# Fitting a minibinder to a stress-response A/B barrel protein

A phenylalanine stands out among the small residues and acidic side chains of a helical patch near the target's C-terminus. The target is a stress-response A/B barrel domain-containing protein from Actinomycetes. Every structure and binding verdict here comes from computation rather than experiment.

Target sequence: MTTRATTGRWQRPGRRAFPARRRSPGQAHYPWKGKALIYHCTRFKVKPEVSEEDIAAALASMREQGAANPNIEFSVVGPDFGGEFQYGAVSGIKDIEAYAAMMNDPAHLERDRTGLPMVEKFASFDITDDPDLEIGAKIAEVHRRRFEEQPDIAGLVAGIEYTGSAAPGKDNT

Starting binder: SNEDMIAFLIFVLTIFLKKGVDPKEISQVKDRLRRALEEAEASSGDGSSRSSSTRREVRALLAEADAHLRRLRRER

A model of the two together, with the target as the first chain:
């Protein structure tokens, strides 16, 4: 947890306290100043037989797709700390329509097909400041339809230890 | 969690039976669901009414999958 402290203690002496009146760059990082976002989050552990080379290639592919997909506002892919997983990803998505389009994008579906066989444990969940009280049900419906239309992907997920909002579960405990 | 996995496997097996997917895929998900049920029964005992309803649903679905696979073998 290391937001670098950008307090005045570390500011260089030549910087003025009040730069020219420009929009704060931090507004792009705080969605409560604009439209809400859906933060789609995944955490995963890779099977022990998968080589480090294959893992690195898969992570690079995830980063490339996150950068290229117009439905993703930003993405982070990297190591996961503090639990039973090894890696994770966070994607910022502006609304439920973009979420559905991202989840059903052919490149994303292909990544599921090539990546899920490498995975031993997988957690998928969404965090949002969207005020829509039905947003969770809408997200669940996107996944329900996706698995109905892509039964091969549903089968791959069924073969791994899986937790999260991507699964239509009856118990949220 | 085991309960979330069971719920998902119920959903997947239901889809597979409805769409008539390859019998090998049905058999694999069926076996995974059975193992998940056995593990849940071993760890939790059986005190919850929600758990009892889920177990009945799982057993019914497994029986449906077995009957489906048996029909396919006879038709060959």
């Amino acid at each position: 947890m290391t937001t670098r402290a950008t307090t005045g203690r570390w500011q260089r002496p030549g910087r003025r306290a009040f730069p020219a009146r420009r929009r704060s760059p931090g507004q792009a990082h705080y969605p409560w100043k604009g439209k809400a976002l859906i933060y789609h989050c995944t955490r995963f552990k890779v099977k022990p037989e998968v080589s480090e080379e294959d893992i690195a290639a898969a992570l690079a592919s995830m980063r490339e797709q996150g950068a290229a997909n117009p439905n993703i506002e930003f993405s982070v892919v990297g190591p996961d700390f503090g639990g039973e997983f090894q890696y994770g990803a966070v994607s910022g998505i502006k609304d439920i329509e973009a979420y559905a389009a991202m989840m059903n994008d052919p490149a994303h579906l292909e990544r599921d097909r090539t990546g899920l066989p490498m995975v031993e444990k997988f957690a998928s969940f969404d965090i949002t400041d969207d005020p829509d009280l039905e947003i969770g049900a809408k997200i669940a419906e996107v996944h329900r339809r996706r698995f109905e239309e892509q039964p091969d992907i549903a089968g791959l997920v069924a073969g791994i230890e899986y937790t999260g909002s991507a699964a239509p579960g009856k118990d949220n405990t | 969690s085991n309960e979330d996995m069971i719920a998902f496997l119920i959903f997947v097996l239901t889809i597979f039976l409805k769409k008539g997917v390859d019998p090998k895929e049905i058999s694999q998900v069926k076996d995974r669901l059975r193992r998940a049920l056995e593990e849940a029964e071993a760890s939790s005992g059986d005190g919850s009414s929600r758990s009892s309803s889920t177990r009945r649903e799982v057993r019914a679905l497994l029986a449906e999958a077995d009957a489906h696979l048996r029909r396919l073998r006879r038709e060959r």

All substitutions are in the 76-residue binder, and residues numbered above 76 belong to the target.

## Round 1: F8L, I15M, E57F

Is predicted binding enhanced by the F8L, I15M, E57F variant?

Result: No, greatly diminished. In the starting design, binder Phe8 lies against target Phe147, Val157, Ala158, Ala167 and Pro168, Ile15 meets Phe147 and Glu148, and Glu57 has no lasting contact. The variant finds no reliable placement, so losing the Phe8 ring is only a suspected cause.

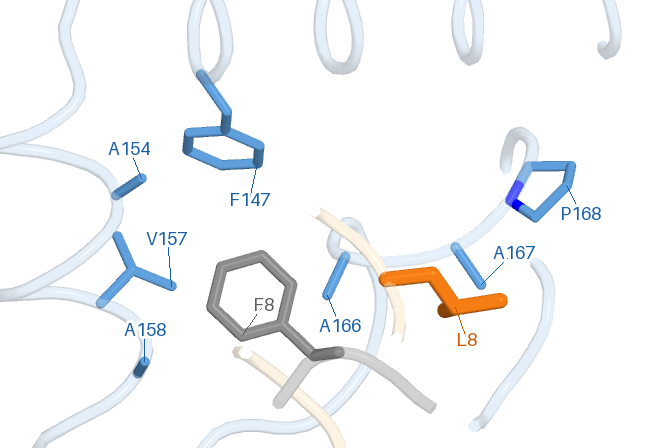
F8L near target Phe147, Val157 and Ala158, with the old side chain gray, the new orange and target residues blue. Each close-up shows one of several predicted models, with close polar atoms joined by dashes; the discussion ignores those that don't recur across predictions.

## Round 2: F16L, E25L, R32N, S52P

Is predicted binding better after F16L, E25L, R32N and S52P, or not?

Result: Better, yes. The binder shifts, and Leu16 adds target Gly155 to its Pro151 contact. On helix 2, Leu25 reaches Asp152, Gly155 and Leu156, where glutamate made no stable contact and may have been repelled by Asp152. Asn32 replaces arginine's packing on Gly159 with backbone hydrogen bonds to Ala158 and Gly159. Pro52 stays clear. All four carry forward, sharing the credit.

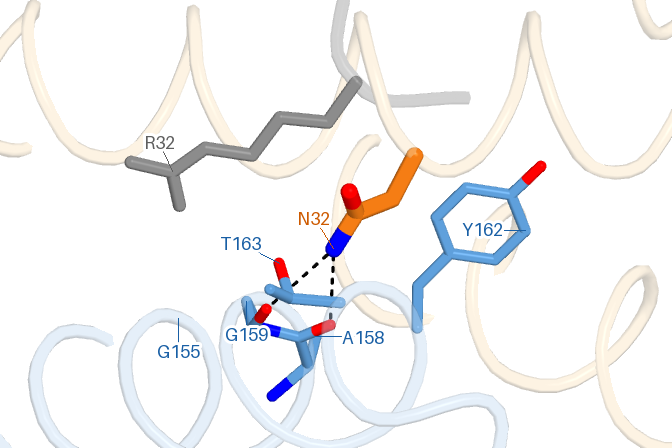
R32N beside target Ala158, Gly159 and Tyr162.

## Round 3: D4E, L9I, F11W, A36T

Do D4E, L9I, F11W and A36T leave predicted binding better or worse than in the best design so far?

Result: Neither; it looks about equal. Trp11 keeps phenylalanine's contacts with target Arg144 and Phe147 and adds Glu148, while Ile9 only grazes Ala158, where leucine packed. Positions 4 and 36 stay off the interface. None is kept.

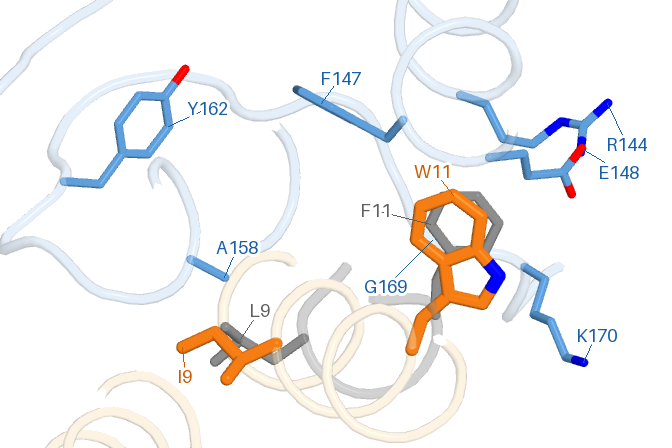
F11W and L9I with target Arg144, Phe147, Glu148 and Ala158.

## Round 4: D4T, I15Q, K19M, E39S

Do D4T, I15Q, K19M and E39S enhance predicted binding?

Result: No, it is sharply diminished. Gln15 keeps target Pro151 but loses Glu148, Met19 moves from Pro151 to Asp152, Thr4 gains Gly169, and Ser39 remains unengaged. As the binder shifts, Phe11 leaves Arg144 and Phe147. Polar glutamine may anchor helix 1 less well than isoleucine.

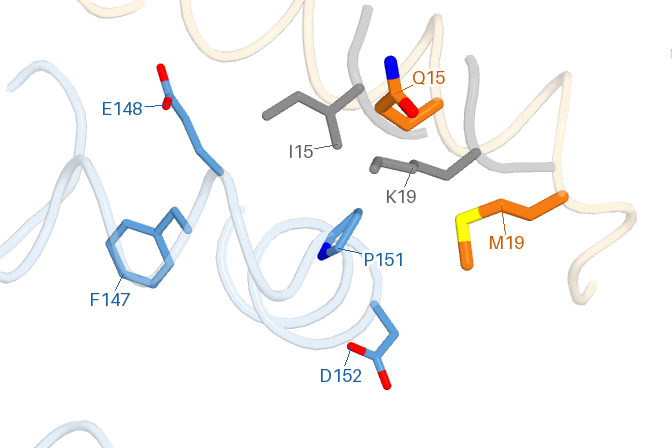
I15Q and K19M with target Glu148, Pro151 and Asp152.

## Round 5: F8M, K19R, L25M

After F8M, K19R and L25M, is modelled binding better?

Result: No, it is worse. Met8 loses target Val157, and Met25 keeps Gly155 but loses Asp152 and Leu156. Arg19 trades Pro151 packing for a hydrogen bond to the Glu148 backbone, which apparently cannot offset the thinner packing.

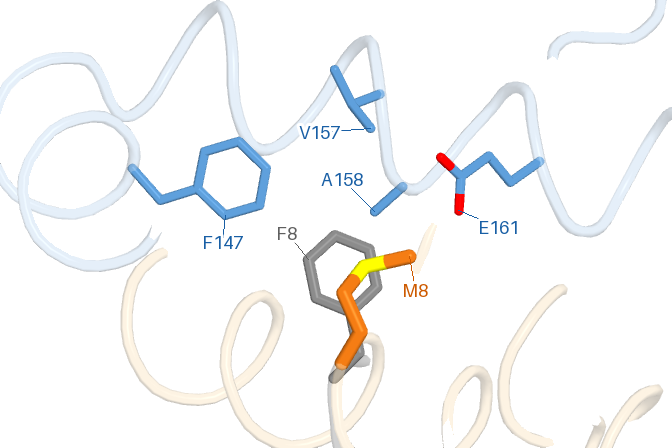
F8M with target Phe147, Val157 and Ala158.

## Round 6: Q28N

Does Q28N strengthen or weaken predicted binding?

Result: It strengthens it. Gln28 on helix 2 has no lasting contact, and the shorter asparagine just brushes target Gly159. So light a touch does not explain the gain, but Q28N carries forward.

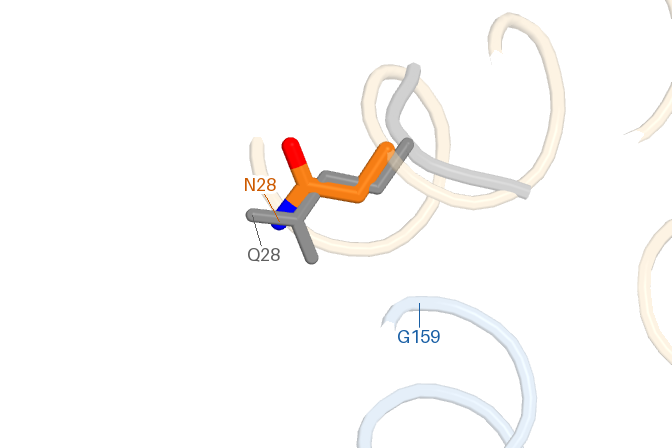
Q28N beside target Gly159.

## Round 7: D4S, I15L, V21Q

Is predicted binding enhanced by the D4S, I15L, V21Q variant?

Result: Yes, enhanced. Leu15 packs against target Glu148 and Pro151, where isoleucine in the best design so far reaches only Glu148. Loop residue 21 keeps Pro151, and Ser4 gives up aspartate's faint contacts with Ala167, Gly169 and Lys170. Leucine's shape may fit better, though its effect is not isolated. All three carry forward.

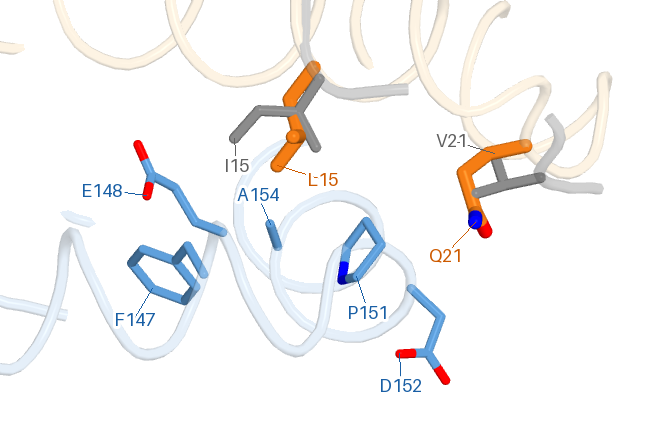
I15L and V21Q with target Glu148 and Pro151.

## Round 8: F8L, K19R, L25F, A36Q

Is computed binding better after F8L, K19R, L25F and A36Q, or not?

Result: Not; it is far worse, with no trustworthy pose. The substitutions disturb four contacts at once: Phe8 in its broad patch around target Phe147, Lys19 on Pro151, Leu25 on Asp152 and Leu156, and Ala36 on Tyr162. The recurrence of F8L adds suspicion without proof.

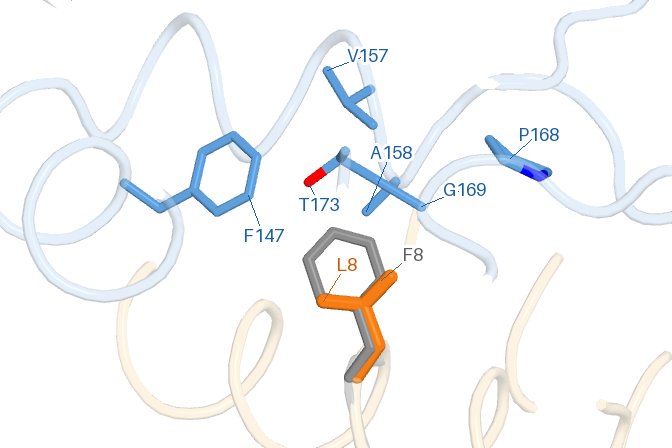
F8L laid onto the earlier design's pose, with target Phe147, Val157 and Ala158.

## Round 9: N32Q

Does N32Q leave predicted binding better or worse?

Result: Worse. By now, Asn32 hydrogen-bonds to the target backbone at Ala158, Ile160 and Tyr162, where a helix gives way to a loop. Glutamine bonds only to Gly159, and binder Asn2 loses its own bond to Tyr162. One extra methylene probably puts the amide out of register.

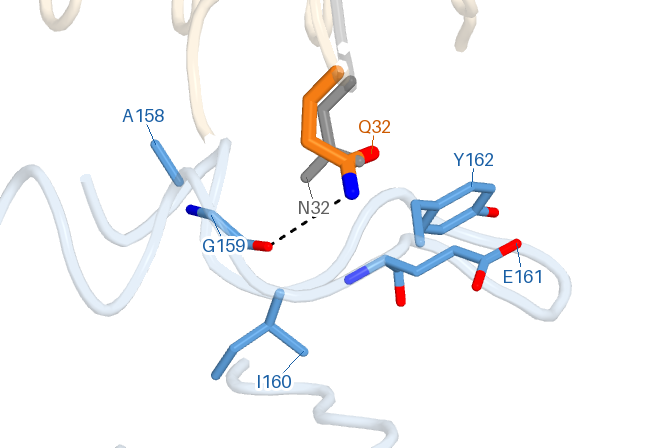
N32Q beside target Ala158 through Tyr162.

## Round 10: F11L, N32Q, A36Y, E39Q

Do F11L, N32Q, A36Y and E39Q enhance modelled binding?

Result: No, it falls steeply. The binder shifts, Leu11 loses target Arg144 and Phe147, and Gln32 merely skims Ala158 and Gly159. Positions 36 and 39 both leave Tyr162. The drop exceeds that of N32Q alone, so the other substitutions probably add harm.

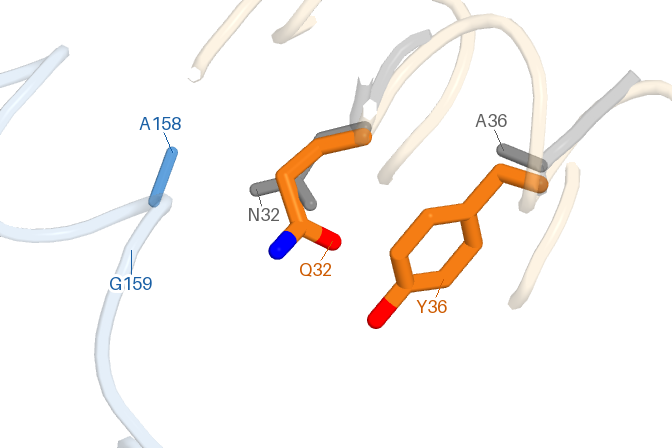
N32Q and A36Y near target Ala158 and Gly159, with the old binder laid onto the new pose.

## Round 11: Q21V, N32R, R50I

After Q21V, N32R and R50I, is predicted binding better?

Result: No, it is worse. Val21 still meets target Pro151, and position 50 stays clear. Arg32 keeps backbone bonds to Ala158 and Ile160, but Tyr162 loses its contacts with binder residues 2, 5 and 32. Arginine's length is the likeliest problem.

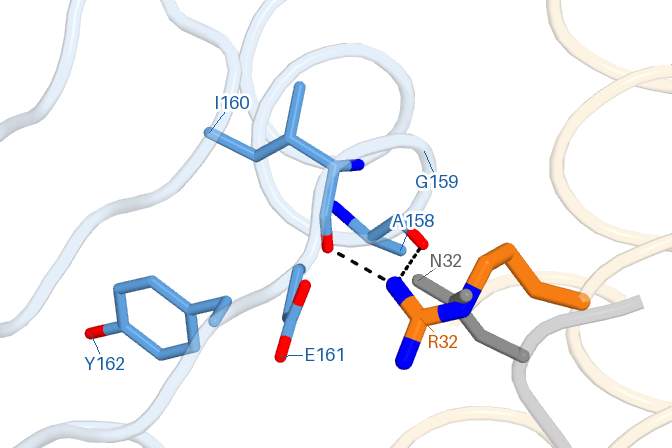
N32R with target Ala158, Ile160 and Tyr162.

## Round 12: N32L

Does N32L help or hurt predicted binding?

Result: It hurts greatly. Leucine is close to asparagine in size, but its side chain cannot hydrogen-bond. All three backbone bonds vanish, leaving faint contact with target Ala158 and Gly159, and binder Asn2 and Met5 lose Tyr162. This position appears to need polarity as well as the right length.

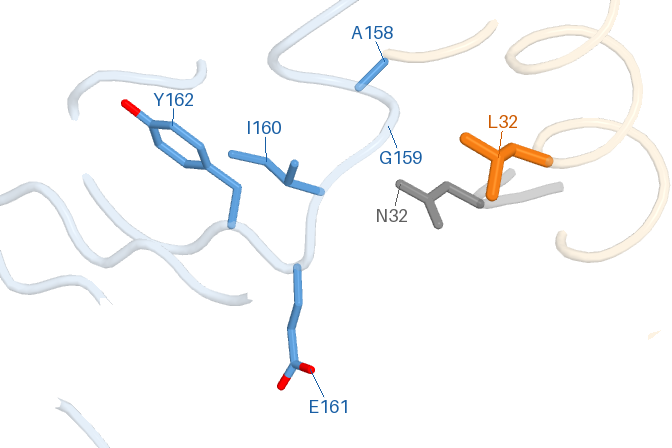
N32L beside target Ala158 through Tyr162.

## Round 13: F11W

Is predicted binding enhanced by F11W?

Result: No, essentially unaltered. Tryptophan meets the same target residues as phenylalanine: Arg144, Phe147 and Glu148. Elsewhere, binder Arg35 loses its salt bridge to Glu161, and Met5 leaves Ala167. Either ring seems to serve, and Phe11 stays.

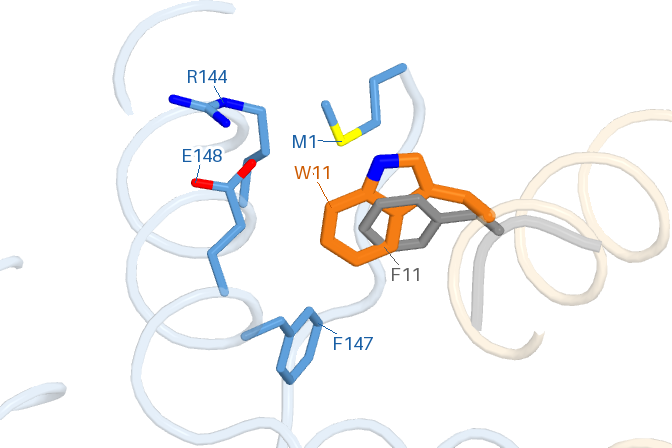
F11W with target Arg144, Phe147 and Glu148.

## Round 14: L15K, L16W, E39H

Is computed binding better after L15K, L16W and E39H, or not?

Result: Not; it is much worse, and the binder has no dependable placement. The two leucines had flanked target Pro151, and Glu39 had rested on Tyr162. A charge at 15 or a bulky ring at 16 could spoil the close fit, but the effects cannot be separated.

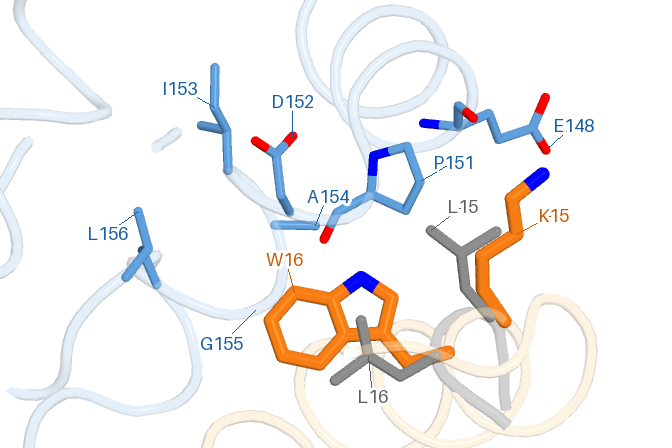
L16W and L15K laid onto the earlier design's pose, with target Glu148, Pro151 and Gly155.

## Round 15: M5N, F8H, G20D, Q21M

Do M5N, F8H, G20D and Q21M leave predicted binding better or worse?

Result: Far worse. Asn5 gives up methionine's packing on target Tyr162, Ala167 and Pro168 for a glancing contact with Lys170. His8 retains only Phe147. Met21 adds Asp152, Asp20 stays clear, and Asn32 loses its Tyr162 bond. Smaller, polar residues at 5 and 8 probably cover this largely nonpolar surface poorly.

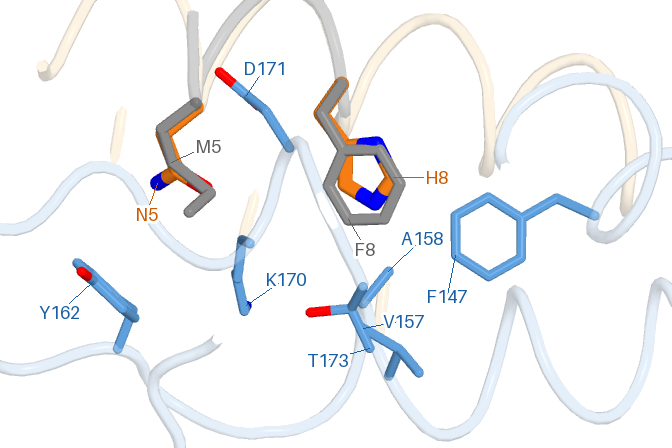
F8H and M5N with target Phe147, Tyr162 and Lys170.

## What the target wants

The best design overall comes from round 7 and carries D4S, I15L, F16L, V21Q, E25L, Q28N, R32N and S52P. It is predicted to bind far better than the start, with a confidently modelled interface.

Final binder: SNESMIAFLIFVLTLLLKKGQDPKLISNVKDNLRRALEEAEASSGDGSSRSPSTRREVRALLAEADAHLRRLRRER

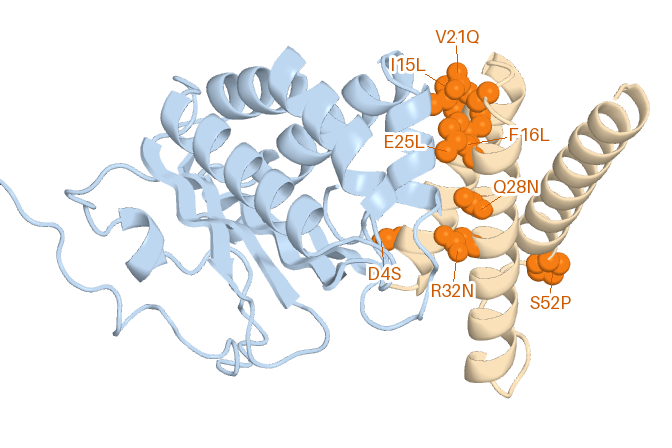
The final complex, with the target pale blue, the binder pale orange and side chains that differ from the start as orange spheres.

The predictions most clearly favor asparagine at binder position 32, where a short amide bonds to the target backbone at Ala158, Ile160 and Tyr162. Asparagine also beats glutamine at 28, and either phenylalanine or tryptophan suits 11, against target Arg144 and Phe147.

With less certainty, because these positions change only in groups, they favor phenylalanine at 8 against target Phe147, Val157 and Ala158, methionine at 5 against Tyr162, and leucines at 15, 16 and 25 along the target helix from Glu148 to Leu156.

They argue against longer or nonpolar side chains at 32 and, more tentatively, against replacing Phe8, putting polar residues at 5 or 15, or adding bulk at 16 or 36.